# Substitutions in a minibinder against phosphopantetheine adenylyltransferase

The binder covered a mostly helical surface on phosphopantetheine adenylyltransferase from Spirochaetia, an enzyme of coenzyme A biosynthesis. One target helix supplied much of this surface, and a neighboring loop and short helical segment completed it.

Target sequence: MIVRERTAMLPGSFDPPTNGHIDIIERSAKLYEKLYVVVADNVQKQCLFTPDERMEMLRQILKNNHNIEVVSYRGLVVDFARQHNVGVMVRGVRALVDFGYEFELAMTNKQLNPDLEILFMPTSPKYFQLRSSAIKEMAAYGADISPMVPPLVVQLMRNRIKLLTL

Starting binder sequence: SKYSPADNERVRRTAEATKEDVQRRIDAGEDLVEIHRIALRYAQKLDGMPGDAPVTQEAKNKVLRVIAAAMQ

Modelled complex:
Amino acid sequence: MIVRERTAMLPGSFDPPTNGHIDIIERSAKLYEKLYVVVADNVQKQCLFTPDERMEMLRQILKNNHNIEVVSYRGLVVDFARQHNVGVMVRGVRALVDFGYEFELAMTNKQLNPDLEILFMPTSPKYFQLRSSAIKEMAAYGADISPMVPPLVVQLMRNRIKLLTL
Amino acid sequence: SKYSPADNERVRRTAEATKEDVQRRIDAGEDLVEIHRIALRYAQKLDGMPGDAPVTQEAKNKVLRVIAAAMQ
């Protein structure tokens, strides 16, 4: 039994959080004593919401999951894992075509932090096709995104899209 | 130390040059998977150079951290 393996992290942009993200987060939280949900603070990526906005959405959505800690982090995920004594990083995988890229990154991350285990979790079939970029596009056209995102996110998306079109 | 200060400095200088090349390719929009392969080859080059193990490991990490940041 490895005590470090009881703490996991799940990094992502979560821009916005989707039902597919929440599914993987909640499934991972059941496997570990503690789960860090790590919002990427990537200054080179244009996001619809700020890291603080994304963290607050996730904290509200996940408020009944008492073993989850939502944080933002600017830097390499392998450094976050070292700093917080994280034994496992979970990556969601939507399609086999994305796996090659994720595999290459995992190999390098493992070399940078040999003590970190990197596990892949396939998305549930219900959410297999949910992509944040597609949801943003649908919202911009006024399509109903309520099946794809948590209810909190529906209103926040509509408000944010309205502001960007003024 | 098994290696000279000059040997170790060559490792550090090579690591900086290869790190800069990897960053240049990222900035130019080259395919990240291909850049990753180039970065791995640079790490192998550093392993093949005369240098103390801690110096070589730090040098390799310097190069690999650049591509990891771009890919994540």

The main target helix presented Y101, E104, L105, M107, T108, Q111 and L112, with G75, L76, V77 and D79 alongside. The 72-residue binder met them through its second and third helices and its terminal Q72. All structures and outcomes were computed, not measured. Each variant was compared with its parent, the best design up to that point.

## 1. H36Y and K60A

The H36Y/K60A variant was predicted to lose much of its affinity, and it was not carried forward. Binder H36, on helix 2, had hydrogen-bonded to target E104 and T108, while K60 only grazed target Q111. The variant could not be placed reliably on the target. A larger ring may have crowded the target helix, though the two substitutions were not separated.

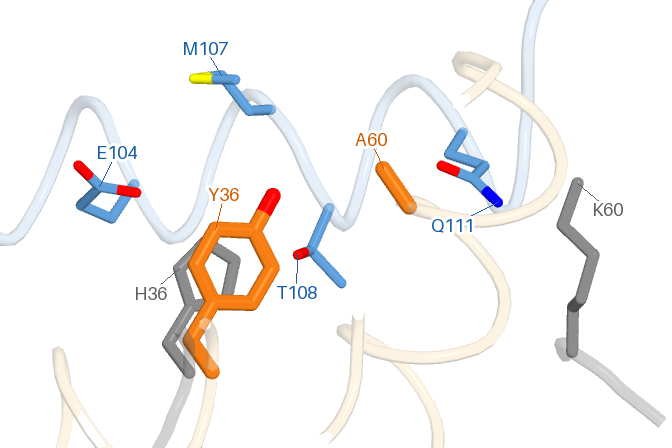
H36Y and K60A overlaid on the parent's pose near target E104, M107, T108 and Q111, with old side chains gray, new ones orange and target residues blue. These views use one predicted model apiece and draw its polar contacts as dashes; a bond that most other predictions lack is treated as absent in the text.

## 2. L64T and A68H

Placed in the parent, L64T and A68H seemed unfavorable to predicted binding. On helix 3, T64 kept the leucine's neighbors, target T108, Q111 and L112, and hydrogen-bonded to Q111. H68 pressed into a pocket that alanine had only skimmed and bonded to target T108. However, binder H36 lost its bonds to T108 and the E104 backbone, so the new polar contacts may have come at the expense of old ones.

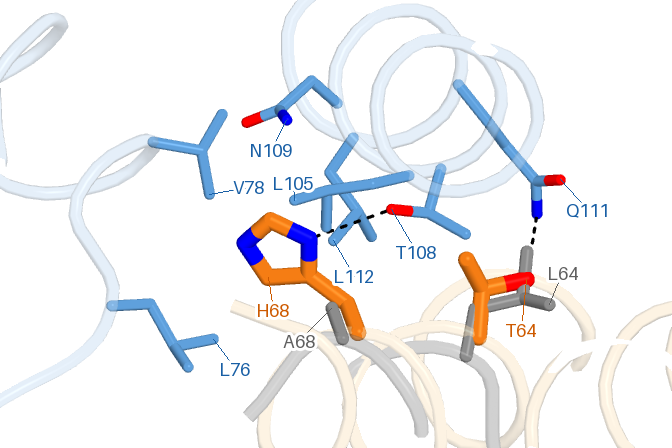
A68H and L64T beside target L76, T108, N109, Q111 and L112.

## 3. V33T, L40R and K62R

The combination of V33T, L40R and K62R appeared to help binding in the model, and it became the parent. The contacts did not explain the gain. Binder T33 stayed at the fringe of target Y101 and E104, R40 brushed target M107 where leucine had brushed T108, and position 62 still had no lasting partner.

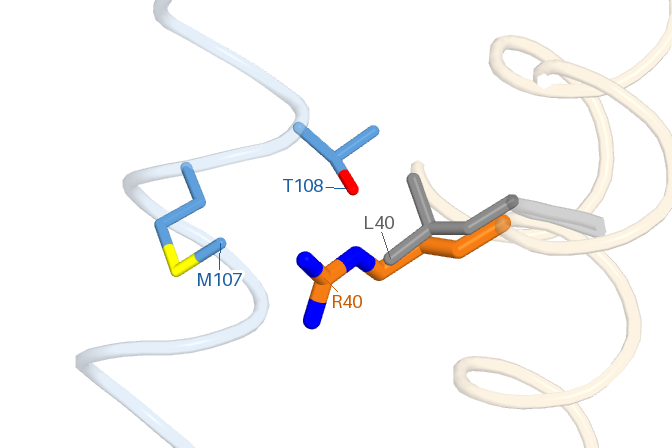
L40R near target M107 and T108.

## 4. A6E and I67V

The A6E/I67V variant was expected to lose affinity. Binder position 6, on helix 1, lay away from the interface, and V67 touched target T108 as lightly as isoleucine had. Binder T33, H36 and M71 actually gained packing against the target helix, leaving the loss unexplained.

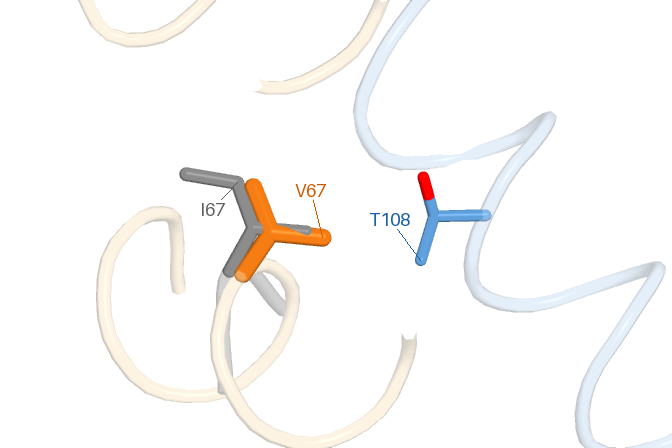
I67V next to target T108.

## 5. H36A and R40L

It seemed that H36A with R40L was unfavorable to modelled binding. The binder adopted a different pose, with A36 against target Q111 and L40 against target L76, T108 and L112. The histidine's hydrogen bonds to E104 and T108 were gone. With both positions nonpolar, helix 2 may have lacked a polar anchor to hold it in register.

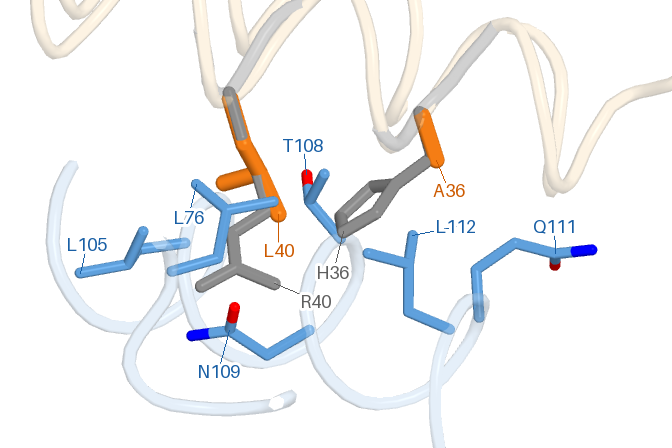
R40L and H36A near target L76, T108, Q111 and L112, with the old binder overlaid on the new pose.

## 6. L32H, R40K and A68K

Together, L32H, R40K and A68K appeared to hurt predicted binding badly. No trustworthy complex emerged. Binder L32 had rested on the ring of target Y101, R40 had been near M107, and A68 had faced a pocket lined by target L76, L105, T108, N109 and L112. A long, charged lysine plausibly fitted that pocket poorly, but the other substitutions could have contributed.

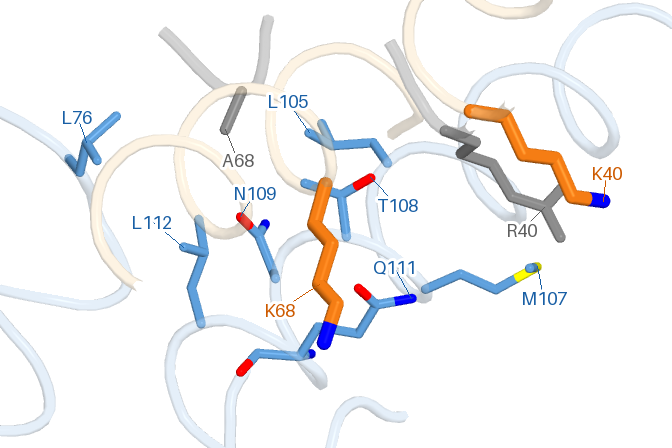
A68K and R40K overlaid on the parent's pose near target L76, L105, M107, T108 and L112.

## 7. N61L, L64I and R65N

The N61L/L64I/R65N variant was computed to lose a great deal of affinity. Its position on the target was uncertain. All three original residues had touched target L112, and binder R65 had also lain against L76 and formed a salt bridge with D79. Asparagine has neither the reach nor the charge for that role, which offered one possible cause.

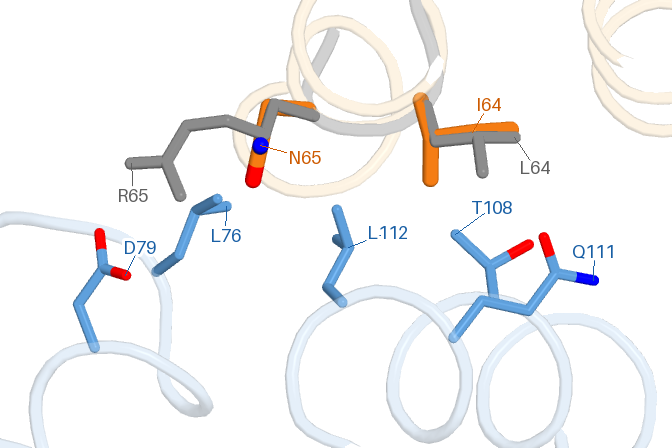
R65N and L64I overlaid on the parent's pose near target L76, D79, T108, Q111 and L112.

## 8. L32M, L64F and A68R

In the parent, L32M, L64F and A68R seemed strongly unfavorable to predicted binding. The model did not settle on a pose. The substitutions altered the binder's contact with target Y101 and enlarged both residues facing target T108 and L112. As with lysine, arginine at 68 may have been too large for the space alanine occupied.

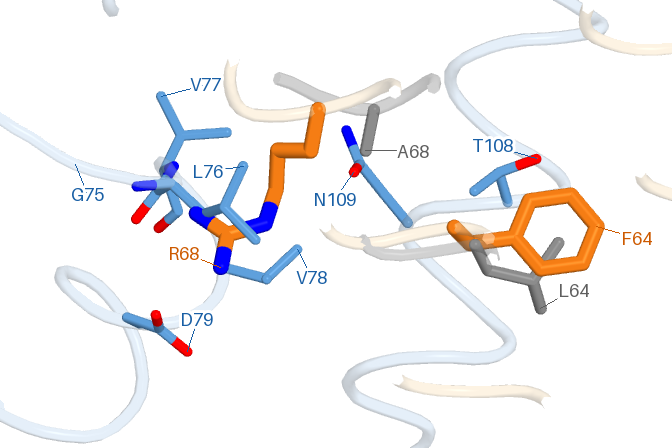
A68R and L64F overlaid on the parent's pose near target L76, V78, D79, T108 and N109.

## 9. R40N, A69M and M71Q

R40N, A69M and M71Q jointly appeared to hurt binding in the model. Binder N40 hydrogen-bonded to target Q111, and M69 gained packing with target G75 and L76. Q71 retained methionine's backbone bond to target Y101 and its contacts with Y101 and L105. The contacts did not account for the loss, although an amide may suit those hydrophobic neighbors less well than methionine.

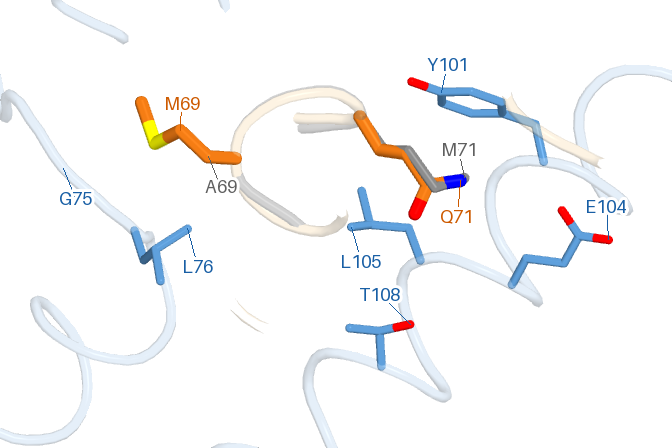
M71Q and A69M beside target G75, L76, Y101 and L105.

## 10. N61V, L64F and A69G

The N61V/L64F/A69G variant was predicted to lose affinity. Its contacts resembled the parent's: V61 met target L112, F64 met T108, Q111 and L112, and G69 stayed near L76. Phenylalanine at 64 was therefore compatible with a defined pose. Glycine may have destabilized helix 3, but no contact revealed the cause.

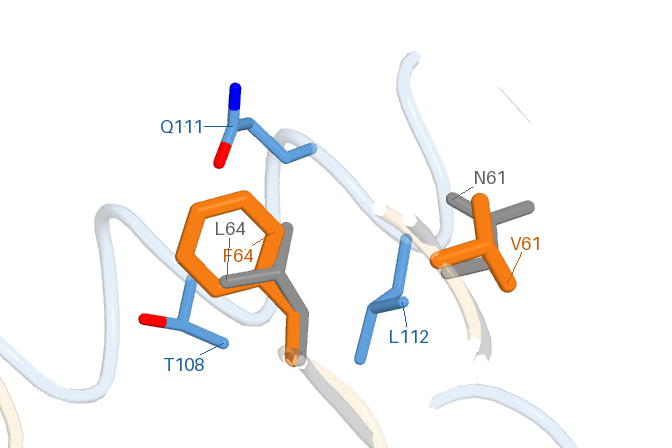
L64F and N61V against target T108, Q111 and L112.

## 11. R40N, N61Y and A70R

It seemed that R40N, N61Y and A70R were highly unfavorable to computed binding. Binder N40 just reached target Q111, Y61 kept the contact with L112, and R70 left the edge of Y101 to hydrogen-bond with target Q44. Meanwhile binder H36 lost its packing with target E104 and its bond to that residue's backbone, suggesting a loosened grip by helix 2.

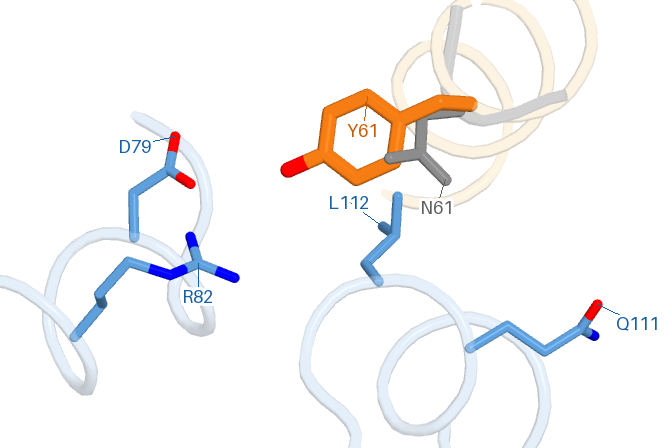
N61Y near target D79, R82, Q111 and L112.

## 12. R40L and N61D

R40L paired with N61D appeared to hurt predicted binding severely. No dependable placement was found. The pair removed a positive charge near target M107 and put a negative one beside target L112, and this variant alone could not show which mattered.

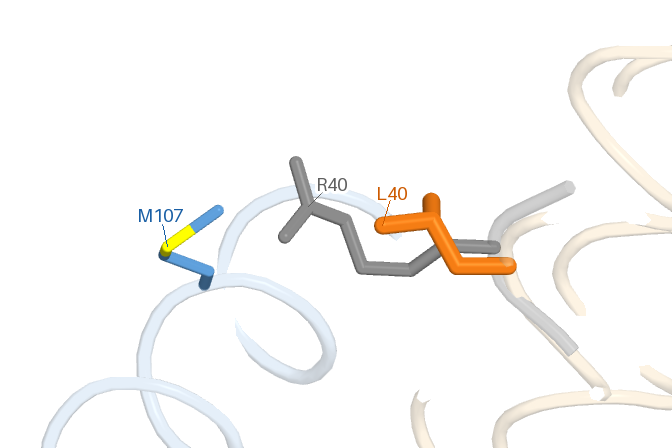
R40L overlaid on the parent's pose near target M107.

## 13. D47E and N61D

The D47E/N61D variant was expected to keep about the parent's affinity, and the parent was retained. Binder position 47 remained out of contact, and D61 lay against target L112 as asparagine had. Since aspartate was tolerated here, R40L became the likelier cause of the preceding loss.

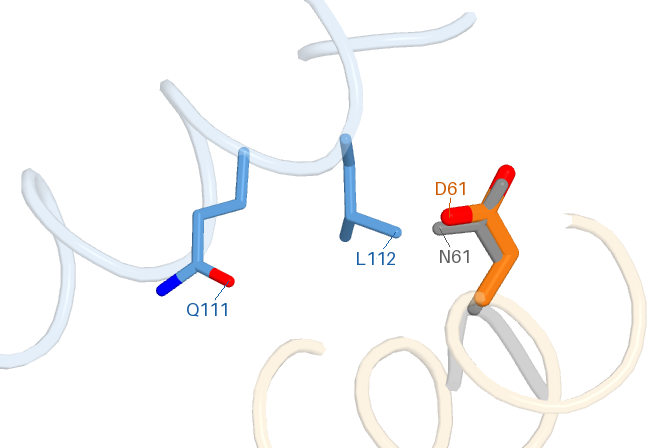
N61D beside target Q111 and L112.

## 14. L64K, I67Y and A69G

Introduced into the parent, L64K, I67Y and A69G seemed very unfavorable to modelled binding. Binder K64 hydrogen-bonded to target Q111 but gave up leucine's contact with T108, which Y67 now leaned against. G69 remained marginal to target L76. Binder H36 lost its bonds to T108 and the E104 backbone, so rearranged packing around T108 may have disturbed helix 2.

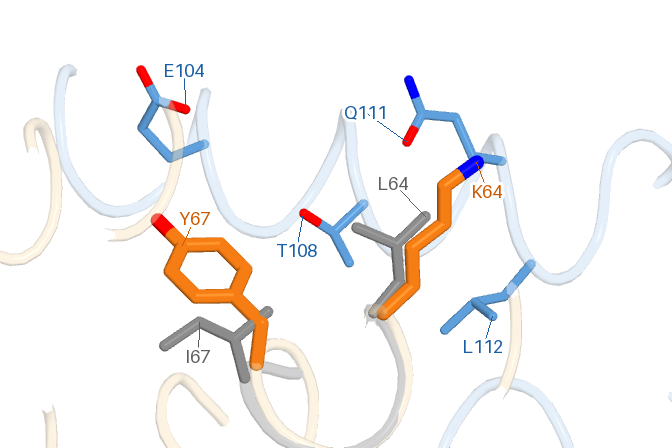
L64K and I67Y beside target E104, T108, Q111 and L112.

## 15. N61Q, L64I and A68Q

The set N61Q, L64I and A68Q appeared to hurt predicted binding greatly. The binder had no reliable pose. All three positions had faced target L112. Glutamine was another larger replacement for A68 that fared poorly, although L64I, shared with variant 7, was also suspect because its branching changes the shape of the packing surface.

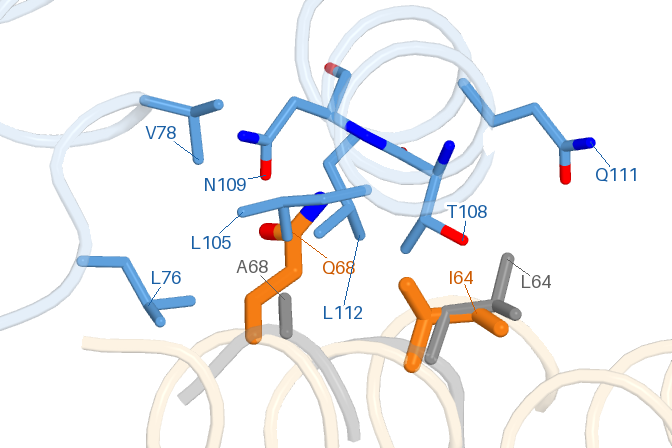
L64I and A68Q overlaid on the parent's pose near target L76, L105, T108, Q111 and L112.

## 16. R65H, I67V and Q72E

The R65H/I67V/Q72E variant was computed to suffer a large loss of affinity. Its complex was too uncertain to yield contacts. In the parent, R65 had paired with target D79, I67 had skimmed T108, and Q72 had hydrogen-bonded to the backbone of target G75 and V77. Histidine probably could not sustain the salt bridge, and glutamate lacks glutamine's side-chain hydrogen-bond donor.

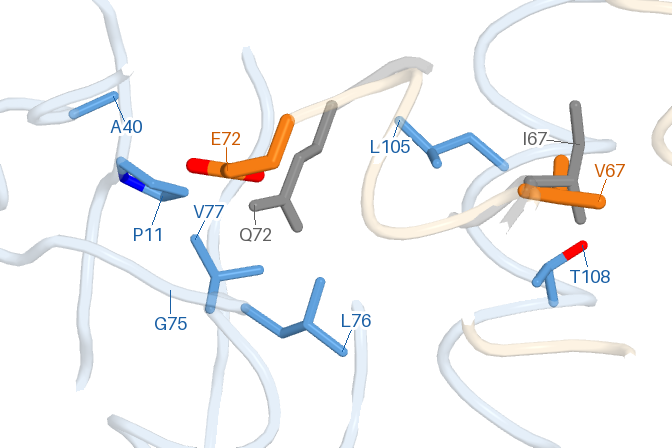
Q72E and I67V overlaid on the parent's pose near target G75, L76, V77, L105 and T108.

## 17. K19R and H36A

It seemed that K19R and H36A were strongly favorable to predicted binding, and this variant became the parent. Binder position 19 stayed away from the target, and A36 only brushed target E104 and T108. Around it, however, binder T33 settled against Y101 and E104, and R37 engaged E104. R40 now formed a salt bridge with E104 and hydrogen bonds to its backbone and to T108.

Removing the histidine plausibly let the arginines take over its partners. That would fit variant 5, where H36A fared worse without R40, although a contribution from K19R could not be excluded.

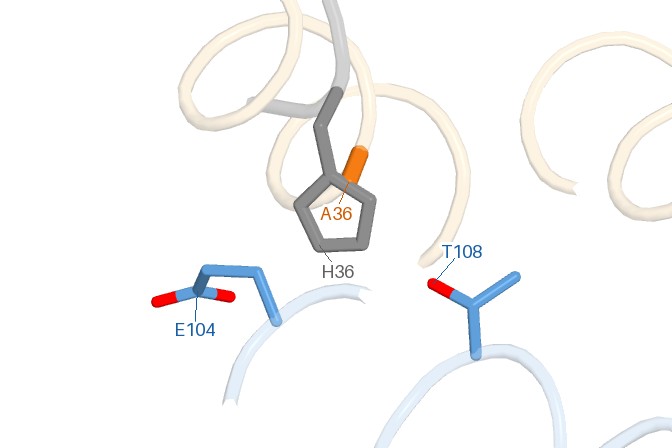
H36A facing target E104 and T108.

## 18. A36Q and A43Y

A36Q with A43Y appeared to hurt modelled binding substantially. Binder Q36 made only slight contact with target E104 and T108, and Y43 lost alanine's faint touch on Q111. Binder T33 and R37 both disengaged from E104, breaking the R37 salt bridge. This fitted the idea that bulk at 36 obstructs its neighbors, though A43Y was not tested alone.

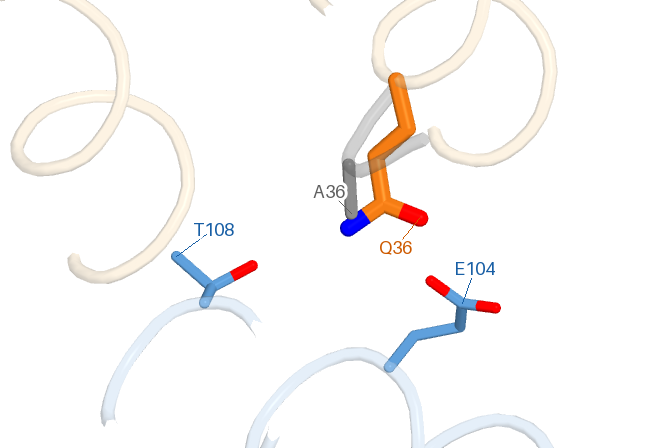
A36Q facing target E104 and T108.

## 19. R40M, Q57W and R65L

The R40M/Q57W/R65L variant was predicted to lose much of the parent's affinity and was not kept. The pose changed: binder M40 moved to target G100, Y101 and E104, L65 moved to L105, and W57 closed in on Q111 and L112. The salt bridges from R40 to E104 and from R65 to D79 vanished, and the new packing apparently did not compensate.

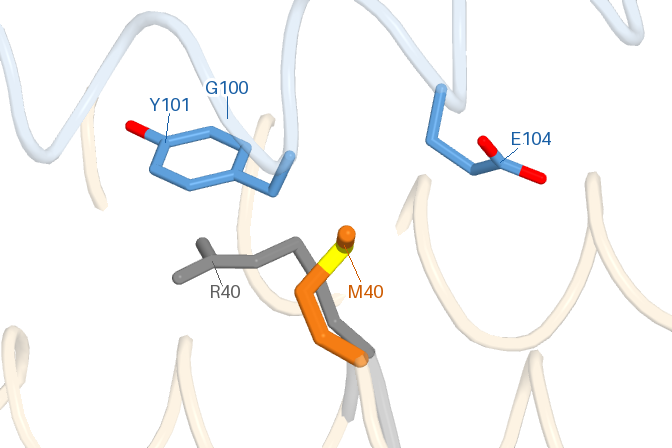
R40M near target G100, Y101 and E104, with the old binder overlaid on the new pose.

## What the predictions favored on this target

The best design was variant 17, carrying K19R, V33T, H36A, L40R and K62R. Its interface was modelled with confidence, and its predicted binding was far better than that of the starting design.

Final binder sequence: SKYSPADNERVRRTAEATREDVQRRIDAGEDLTEIARIARRYAQKLDGMPGDAPVTQEAKNRVLRVIAAAMQ

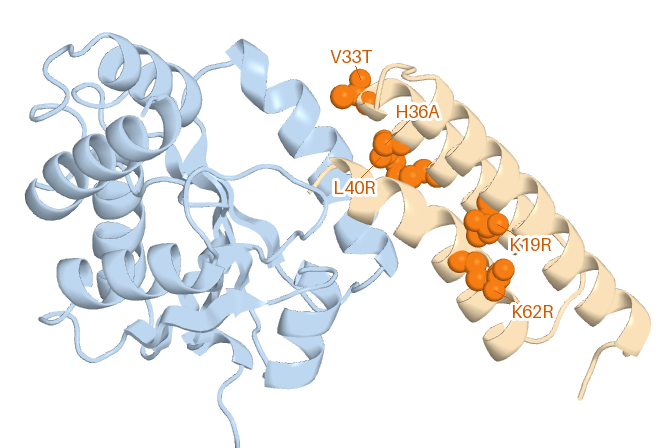
The final complex, with the target pale blue, the binder pale orange and side chains that differ from the start shown as orange spheres.

On binder helix 2, the predictions favored arginines at 37 and 40 for target E104, with R40 also reaching M107, T108 and Q111. A small residue at 36 was favored when R40 was present. L32 and T33 covered target Y101.

On helix 3, they favored leucine at 64 against target T108, Q111 and L112, arginine at 65 for D79 and L76, alanine at 68, and methionine at 71 against Y101 and L105. The terminal glutamine bonded to the target backbone at G75 and V77. Position 61, beside L112, tolerated asparagine or aspartate.

The predictions disfavored variants that replaced R40, L64 or R65, enlarged A68, or put tyrosine or glutamine at 36. Because substitutions always came in groups, these preferences were inferred from recurring patterns. Added contacts were not sufficient in themselves, and several variants that gained a hydrogen bond while loosening the hold on target E104 and T108 were predicted to bind less well.